The target was a LysR family transcriptional regulator from Bacillota.

Target sequence: MELRQLSYFTTIVNEGNISQAAKKLNISQPPLSHQMKLLEAELGVTLFERGSRHIRLTPAGKTFYDRALAILDLSQTARTELTAQKQEIQGVVRLGIISSAVDL

Starting binder sequence: SNDELEDAYTDFWDLVLDGAPFEELKEKLDELMDIGGASEEERAEIREHFEEARPRIESGDFDFENNEPLAEYAQVLKEFFEEANQ

This is the structural model for those sequences.
Amino acid sequence: MELRQLSYFTTIVNEGNISQAAKKLNISQPPLSHQMKLLEAELGVTLFERGSRHIRLTPAGKTFYDRALAILDLSQTARTELTAQKQEIQGVVRLGIISSAVDL
Amino acid sequence: SNDELEDAYTDFWDLVLDGAPFEELKEKLDELMDIGGASEEERAEIREHFEEARPRIESGDFDFENNEPLAEYAQVLKEFFEEANQ
């Protein structure tokens, strides 16, 4: 299970239409559909209800959507925390320089 | 309608990826081409590429990046779909 597959899945759900999701992701529709079938096979569940242009989630699909968002958010939070630590270190150095100039 | 064309395109690929019998895929491909208003030249090109991709479709090996007959078929059908959907 890859973060890319979770991003594909949540994008399909958010767009409500696989054609629009493929456009947003800048990929063609067949590999997008294929990756979703691989994800369903790995999880052992069906995530999407069949037979509708509008995307409809199964109960498992609804559960997985909430978990996929949480996983993607945690991944982004980790990156943001590292960026904030870098900015905090850089900010302390800059404040030190400004404080020296003001003391003059 | 564009909605009907989009549904037919999506349904066709779902059937391919689900391993539907090739005769059923042929019927769905013809339906898609009818909805999209394919010319006889377009139909001939699409069918030719579809038959070339048949062994890969039937085996279920869907490597769209490295399987040249499959990738070419997907591209030809995508070009038809996008032109018809404009």
């Amino acid at each position: 299970m890859e973060l890319r597959q979770l991003s594909y899945f949540t994008t399909i759900v958010n767009e409500g239409n696989i054609s629009q999701a493929a456009k947003k992701l800048n990929i063609s529709q067949p590999p997008l559909s294929h990756q979703m079938k691989l994800l369903e096979a790995e999880l052992g569940v069906t995530l999407f209800e069949r037979g509708s242009r509008h995307i409809r989630l199964t109960p498992a699909g609804k559960t997985f959507y909430d978990r996929a968002l949480a996983i993607l958010d945690l991944s982004q939070t980790a990156r943001t925390e590292l960026t904030a630590q870098k900015q905090e270190i850089q900010g302390v150095v800059r404040l030190g320089i400004i404080s020296s100039a003001v003391d003059l | 309608s564009n909605d009907e064309l989009e549904d037919a395109y999506t349904d066709f690929w779902d059937l391919v990826l689900d391993g539907a019998p090739f005769e059923e895929l042929k019927e769905k491909l013809d339906e898609l081409m009818d909805i999209g208003g394919a010319s006889e030249e377009e139909r001939a090109e699409i069918r030719e590429h579809f038959e070339e991709a048949r062994p890969r479709i039937e085996s279920g090996d869907f490597d769209f990046e490295n399987n040249e007959p499959l990738a070419e078929y997907a591209q030809v059908l995508k070009e038809f779909f996008e032109e018809a959907n404009q």

All structures and outcomes described here were computed predictions, not measurements.

## Round 1: positions 67 and 78

When N67G+K78D was applied to the starting binder, predicted binding went up. Binder K78, on helix 4, had rested against target S28, which the shorter aspartate only grazed. Loop position 67 made no lasting target contact before or after. The charge reversal or glycine's backbone freedom may have helped, but the contacts did not explain the gain. Both swaps entered the running best.

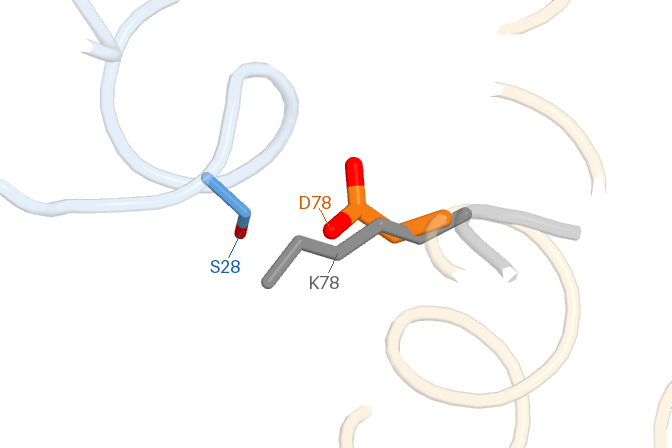
K78D beside target S28, with the old side chain in gray, the new one in orange and the target in blue. Here and below, any dashes link polar atoms that lie close in one sampled model; the text follows the consensus of the predictions, so the two can differ.

## Round 2: positions 14 and 62

In the D14K+F62Y variant, the predicted interaction was greatly weakened, and the running best stood. Binder D14, on helix 1, had formed a salt bridge with target K37, while loop residue F62 lay against target H34. The variant could not be placed reliably. A lysine facing K37 would replace attraction with repulsion, although the hydroxyl added at 62 may also have mattered.

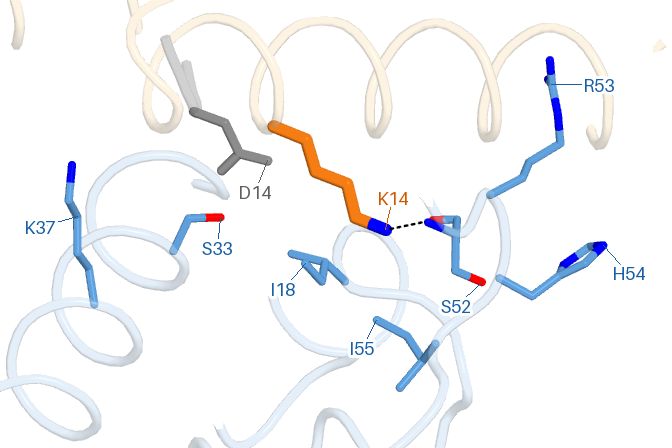
D14K among target residues including I18, S33, K37 and R53.

## Round 3: positions 62 and 64

Per the predictions, F62E+F64Y appeared to compromise binding severely, and it was dropped. Both binder phenylalanines had touched target H34, with F64 also covering target P30 and P31. No dependable binding geometry emerged. Proline and histidine rings make good partners for aromatic side chains, so adding a charge and a hydroxyl may have spoiled that fit.

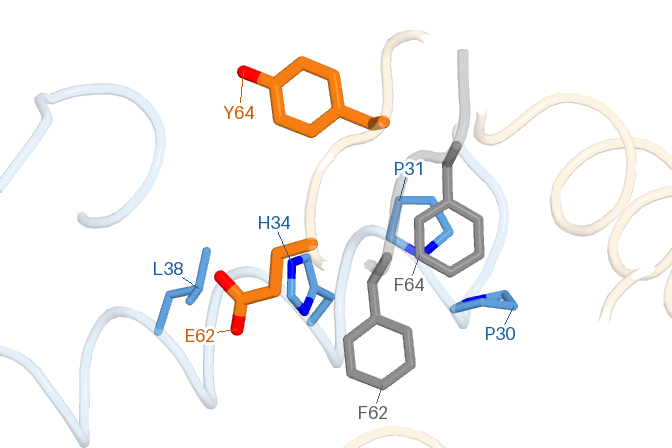
F62E+F64Y overlaid on the earlier pose, near target P30, P31, H34 and L38.

## Round 4: positions 14, 62, 70 and 75

With D14W+F62H+L70I+Q75D applied, predicted binding rose, and the variant became the running best. Binder position 14 gave up its salt bridge to target K37, and the tryptophan settled against target I18, M36, F48 and R50, a largely nonpolar patch suited to a broad ring. Binder H62 kept the packing against target H34 and added a backbone hydrogen bond to it.

Positions 70 and 75 stayed out of steady contact. Elsewhere, binder D78 and F81 came to rest on target P30 and S19, respectively, while binder D7 lost its salt bridge to target R53. The tryptophan was a plausible source of the gain, but it was not tested alone.

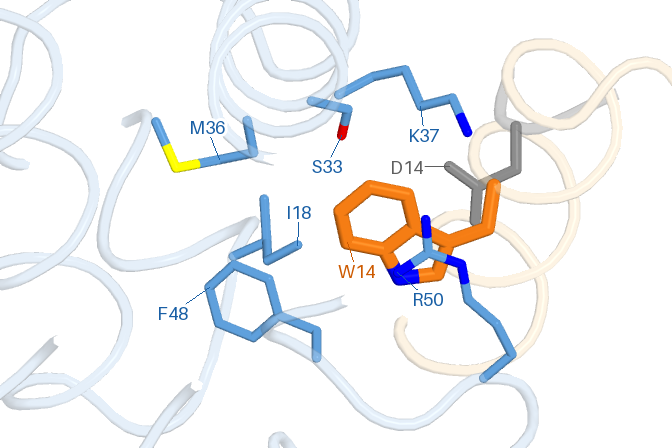
D14W with target I18, S33, M36, K37, F48 and R50.

## Round 5: positions 9, 11, 62 and 81

In the Y9L+D11N+H62N+F81H variant, modelled binding was much weaker, so no swap was kept. Binder Y9, H62 and F81 had leaned on target Q29, H34 and S19, respectively, whereas binder D11 only brushed target G51 and S52. The new contacts were uncertain, but removing the rings at 9 and 62 could have cost packing surface.

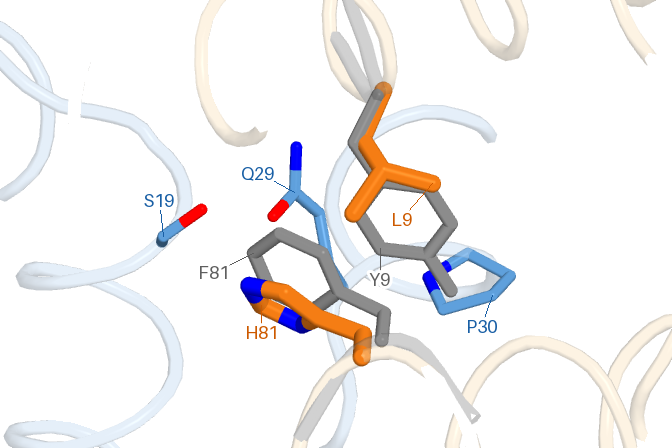
Y9L+F81H overlaid on the earlier pose, near target S19, Q29 and P30.

## Round 6: positions 7, 17, 62 and 64

By the calculations, D7S+L17E+H62Y+F64Y appeared to harm binding badly, and it was set aside. Binder L17 had nestled against target S33, H34 and K37, and binder D7 against target R53. The binder's H62 and F64 together covered target H34 and P30. No trustworthy complex was obtained. Although glutamate might pair with K37, burying its charge where leucine had fitted could have been costly, as could enlarging the loop rings.

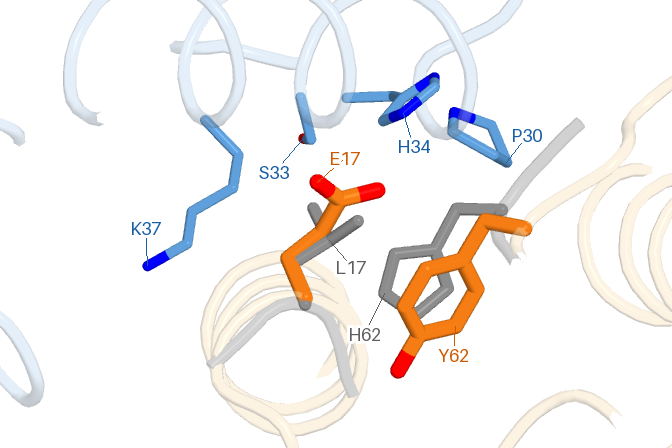
L17E+H62Y overlaid on the earlier pose, near target P30, S33, H34 and K37.

## Round 7: positions 3, 14, 18 and 74

When D3N+W14Q+D18Q+A74Y was applied, predicted binding fell sharply, leaving the running best unchanged. Binder Q14 touched target N17 and I18 and hydrogen-bonded to the backbone of target I18 and R53, but lacked tryptophan's contacts with M36, F48 and R50. Binder D18 had formed salt bridges with target K37 and R50; neutral Q18 instead lay against R50 and bonded to the backbone of target S52.

Binder N3 lost a faint contact with target H54, and binder Y74 reached target H34 as well as P30. The whole binder shifted, its T10 moving from target I18 to S19. The new hydrogen bonds apparently could not replace the lost packing and charge pairing.

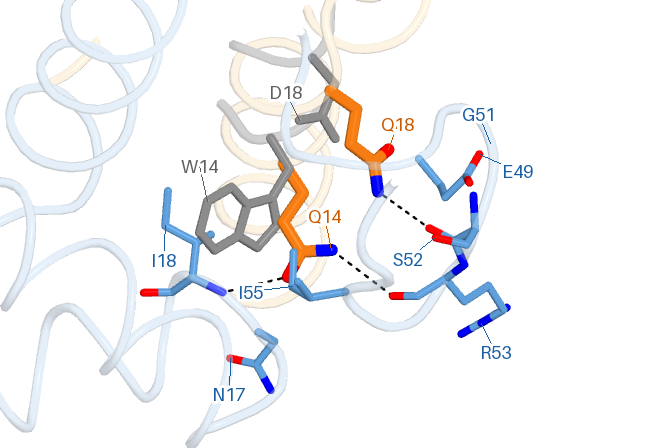
W14Q+D18Q near target N17, I18, S52 and R53, with the old binder overlaid on the new pose.

## Round 8: positions 14 and 78

In the W14D+D78F variant, the computed interaction was far weaker, and both swaps were discarded. Binder W14 had covered the patch around target M36 and F48, and binder D78 had touched target P30. The variant's placement was unresolved. Losing tryptophan probably hurt, but earlier designs had tolerated D14, so the bulky phenylalanine at 78 may have shared the blame.

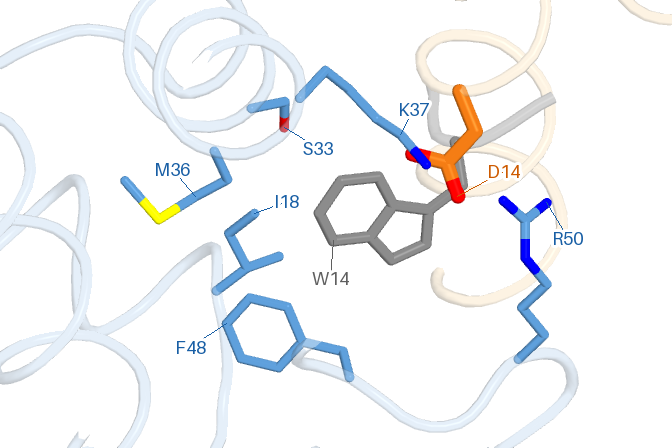
W14D with target I18, S33, M36, K37, F48 and R50.

## Round 9: positions 69 and 80

Per the predictions, P69A+F80W appeared to boost binding, and both swaps joined the running best. Neither of these binder helix 4 positions held a steady target contact before or after, so the contacts offered no explanation. Alanine generally suits helices and tryptophan can fill more space within a fold, which made an indirect benefit conceivable.

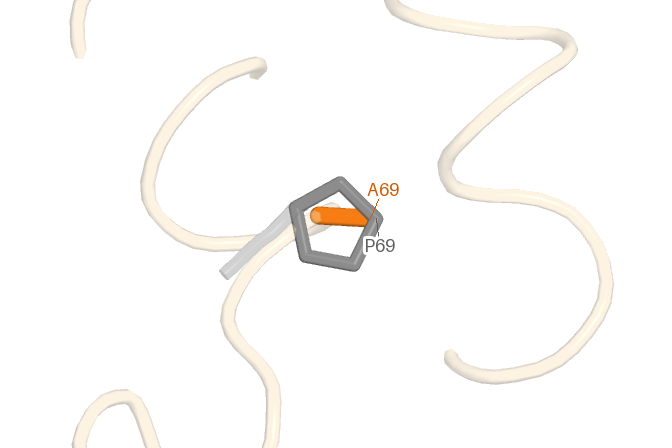
P69A, with no target residue near enough to draw.

## Round 10: positions 44 and 56

With A44E+R56E applied, predicted binding went down, and the pair was not kept. Both positions sat on binder helix 3, without lasting target contacts in either form. The swaps made the binder more negative and might have disturbed its internal charge balance, but no direct contact accounted for the loss.

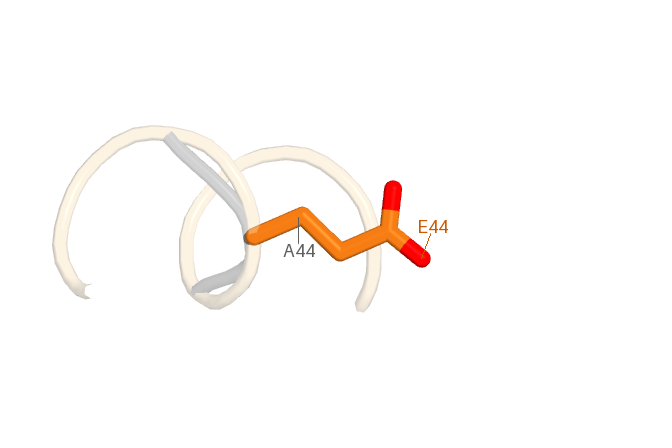
A44E, with no target residue within drawing range.

## Round 11: positions 63 and 64

In the D63R+F64L variant, the modelled interaction was severely weakened, so the running best held. Binder D63 had no steady partner on the target, but its loop neighbor F64 had pressed against target P30 and H34. No reliable pose was found. Leucine is nonpolar but lacks a flat ring, so shape may have mattered, as may the reversed charge at 63.

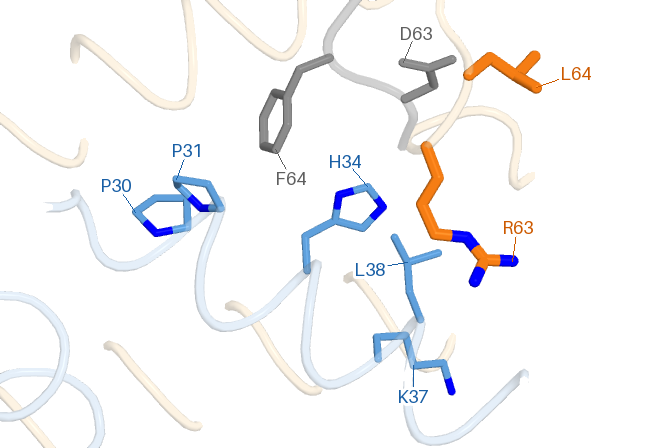
D63R+F64L overlaid on the earlier pose, near target P30, P31, H34 and K37.

## Round 12: positions 10 and 45

As computed, T10N+E45R appeared to undermine binding heavily, and it was rejected. Binder T10 had packed against target I18 and hydrogen-bonded to target Q29, while binder E45, on helix 3, had no steady contact. The variant's contacts could not be assigned. Threonine offers both a methyl and a hydroxyl, a combination asparagine may have failed to replace.

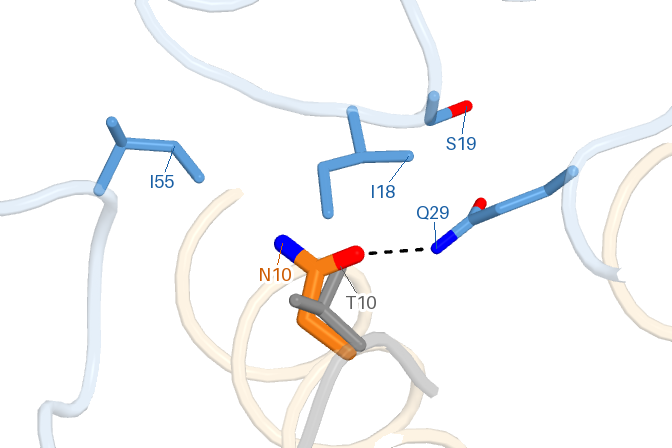
T10N with target I18, S19, Q29 and I55.

## Round 13: positions 9 and 78

When Y9I+D78S was applied, predicted binding dropped steeply, and neither swap went forward. Binder Y9 had lain against target Q29, and binder D78 against the adjacent target P30. The variant had no convincing placement, but both replacements were smaller and may have left this stretch of target helix poorly covered.

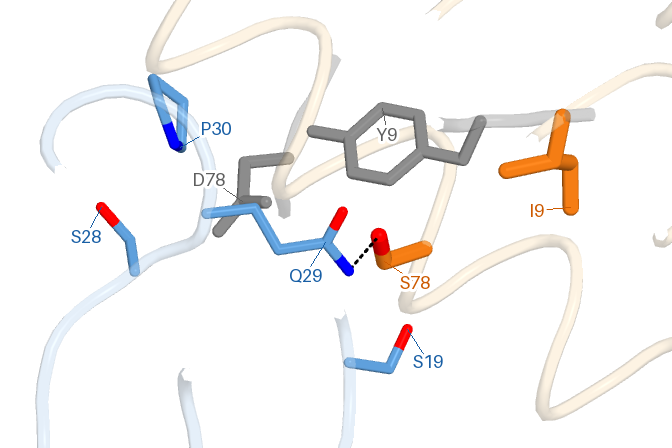
Y9I+D78S with target S19, S28, Q29 and P30.

## Round 14: positions 18 and 62

In the D18A+H62Y variant, predicted binding was far weaker, and the running best remained. Binder A18 still touched target R50 but could not form salt bridges with it or K37. Binder Y62 spread across target H34, K37 and L38, yet lost the backbone hydrogen bond to H34. The pose shifted, breaking binder E6's hydrogen bonds to target N17 and Q20. Broader packing seemed a poor trade for these polar contacts.

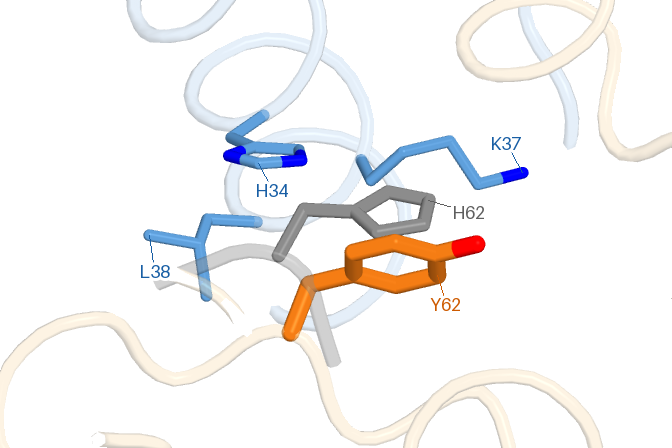
H62Y near target H34, K37 and L38, with the old binder overlaid on the new pose.

## Round 15: positions 13 and 18

Per the modelling, W13I+D18S appeared to impair binding greatly, and it was dropped. Binder W13 had rested on target P30, while binder D18 paired with target K37 and R50. The new geometry was uncertain. Isoleucine offers proline no aromatic face and serine carries no charge, so either swap could have loosened helix 1.

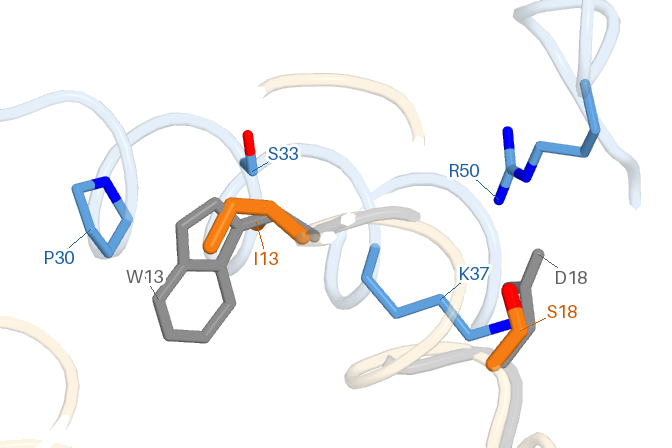
W13I+D18S overlaid on the earlier pose, near target P30, S33, K37 and R50.

## Round 16: positions 11, 18, 64 and 81

With D11S+D18T+F64M+F81I applied, computed binding fell a long way, and the swaps were discarded. Binder T18 touched target R50 without aspartate's salt bridges. Binder M64 lost hold of target P30 and H34, binder I81 left target S19, and binder S11 no longer grazed target G51. The binder also shifted, losing its E6 hydrogen bonds. Lost charge pairing and lost aromatic packing may both have contributed.

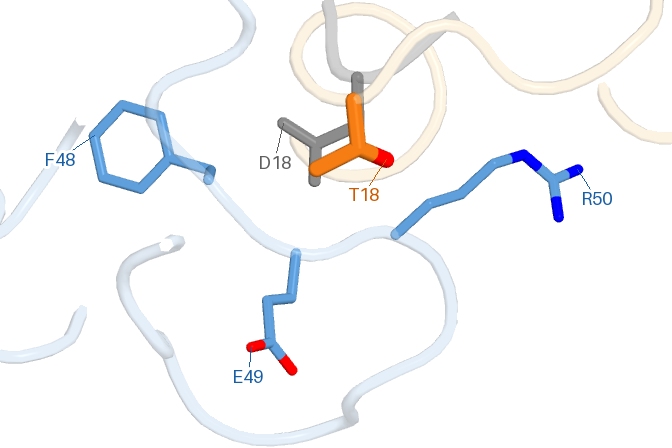
D18T near target F48, E49 and R50, with the old binder overlaid on the new pose.

## Round 17: positions 7, 10, 18 and 62

In the D7M+T10V+D18N+H62R variant, the predicted interaction was greatly weakened, and nothing was carried forward. Binder D7, T10 and H62 had made hydrogen bonds with target H54, Q29 and H34, respectively, and binder D18 had paired with target K37 and R50. No dependable complex emerged. Valine and asparagine roughly preserve shape while removing a hydroxyl and a charge, which may have hurt, although the longer side chains at 7 and 62 could also have interfered.

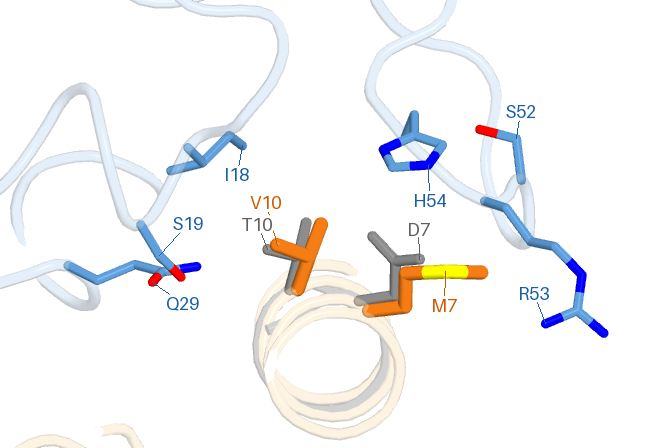
D7M+T10V overlaid on the earlier pose, near target I18, Q29, R53 and H54.

## What the predictions favored

The best design came from round 9 and carried D14W+F62H+N67G+P69A+L70I+Q75D+K78D+F80W. It was predicted to bind far better than the starting binder, with a confidently modelled interface.

Final binder sequence: SNDELEDAYTDFWWLVLDGAPFEELKEKLDELMDIGGASEEERAEIREHFEEARPRIESGDHDFENGEAIAEYADVLDEWFEEANQ

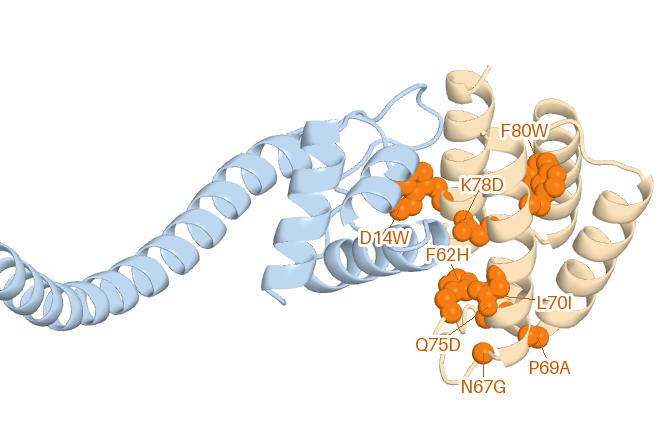
The final complex, with the target in pale blue, the binder in pale orange and side chains changed from the start as orange spheres.

The predictions favored an interface carried mainly by binder helix 1. Its packing came from a large aromatic at 14 against target I18, M36, F48 and R50, aromatics at 9 and 13 against target Q29 and P30, and leucine at 17 against target S33, H34 and K37. Its polar contacts came from aspartate at 18 for target K37 and R50, threonine at 10 for target Q29, glutamate at 6 for target N17 and Q20, and aspartate at 7 for the backbone of target H54. In the binder loop, histidine at 62 and phenylalanine at 64 covered target H34 and P30. On helix 4, A74 and D78 met target P30, and F81 met target S19.

Because swaps always came in groups, these preferences remained inferences. The predictions disfavored variants that neutralized binder D18, put a charge at 17 or lysine at 14, replaced T10 or F64, or removed the rings at 9, 13, 14 or 62. Even a ring was no guarantee at 62, where every variant carrying tyrosine fared much worse.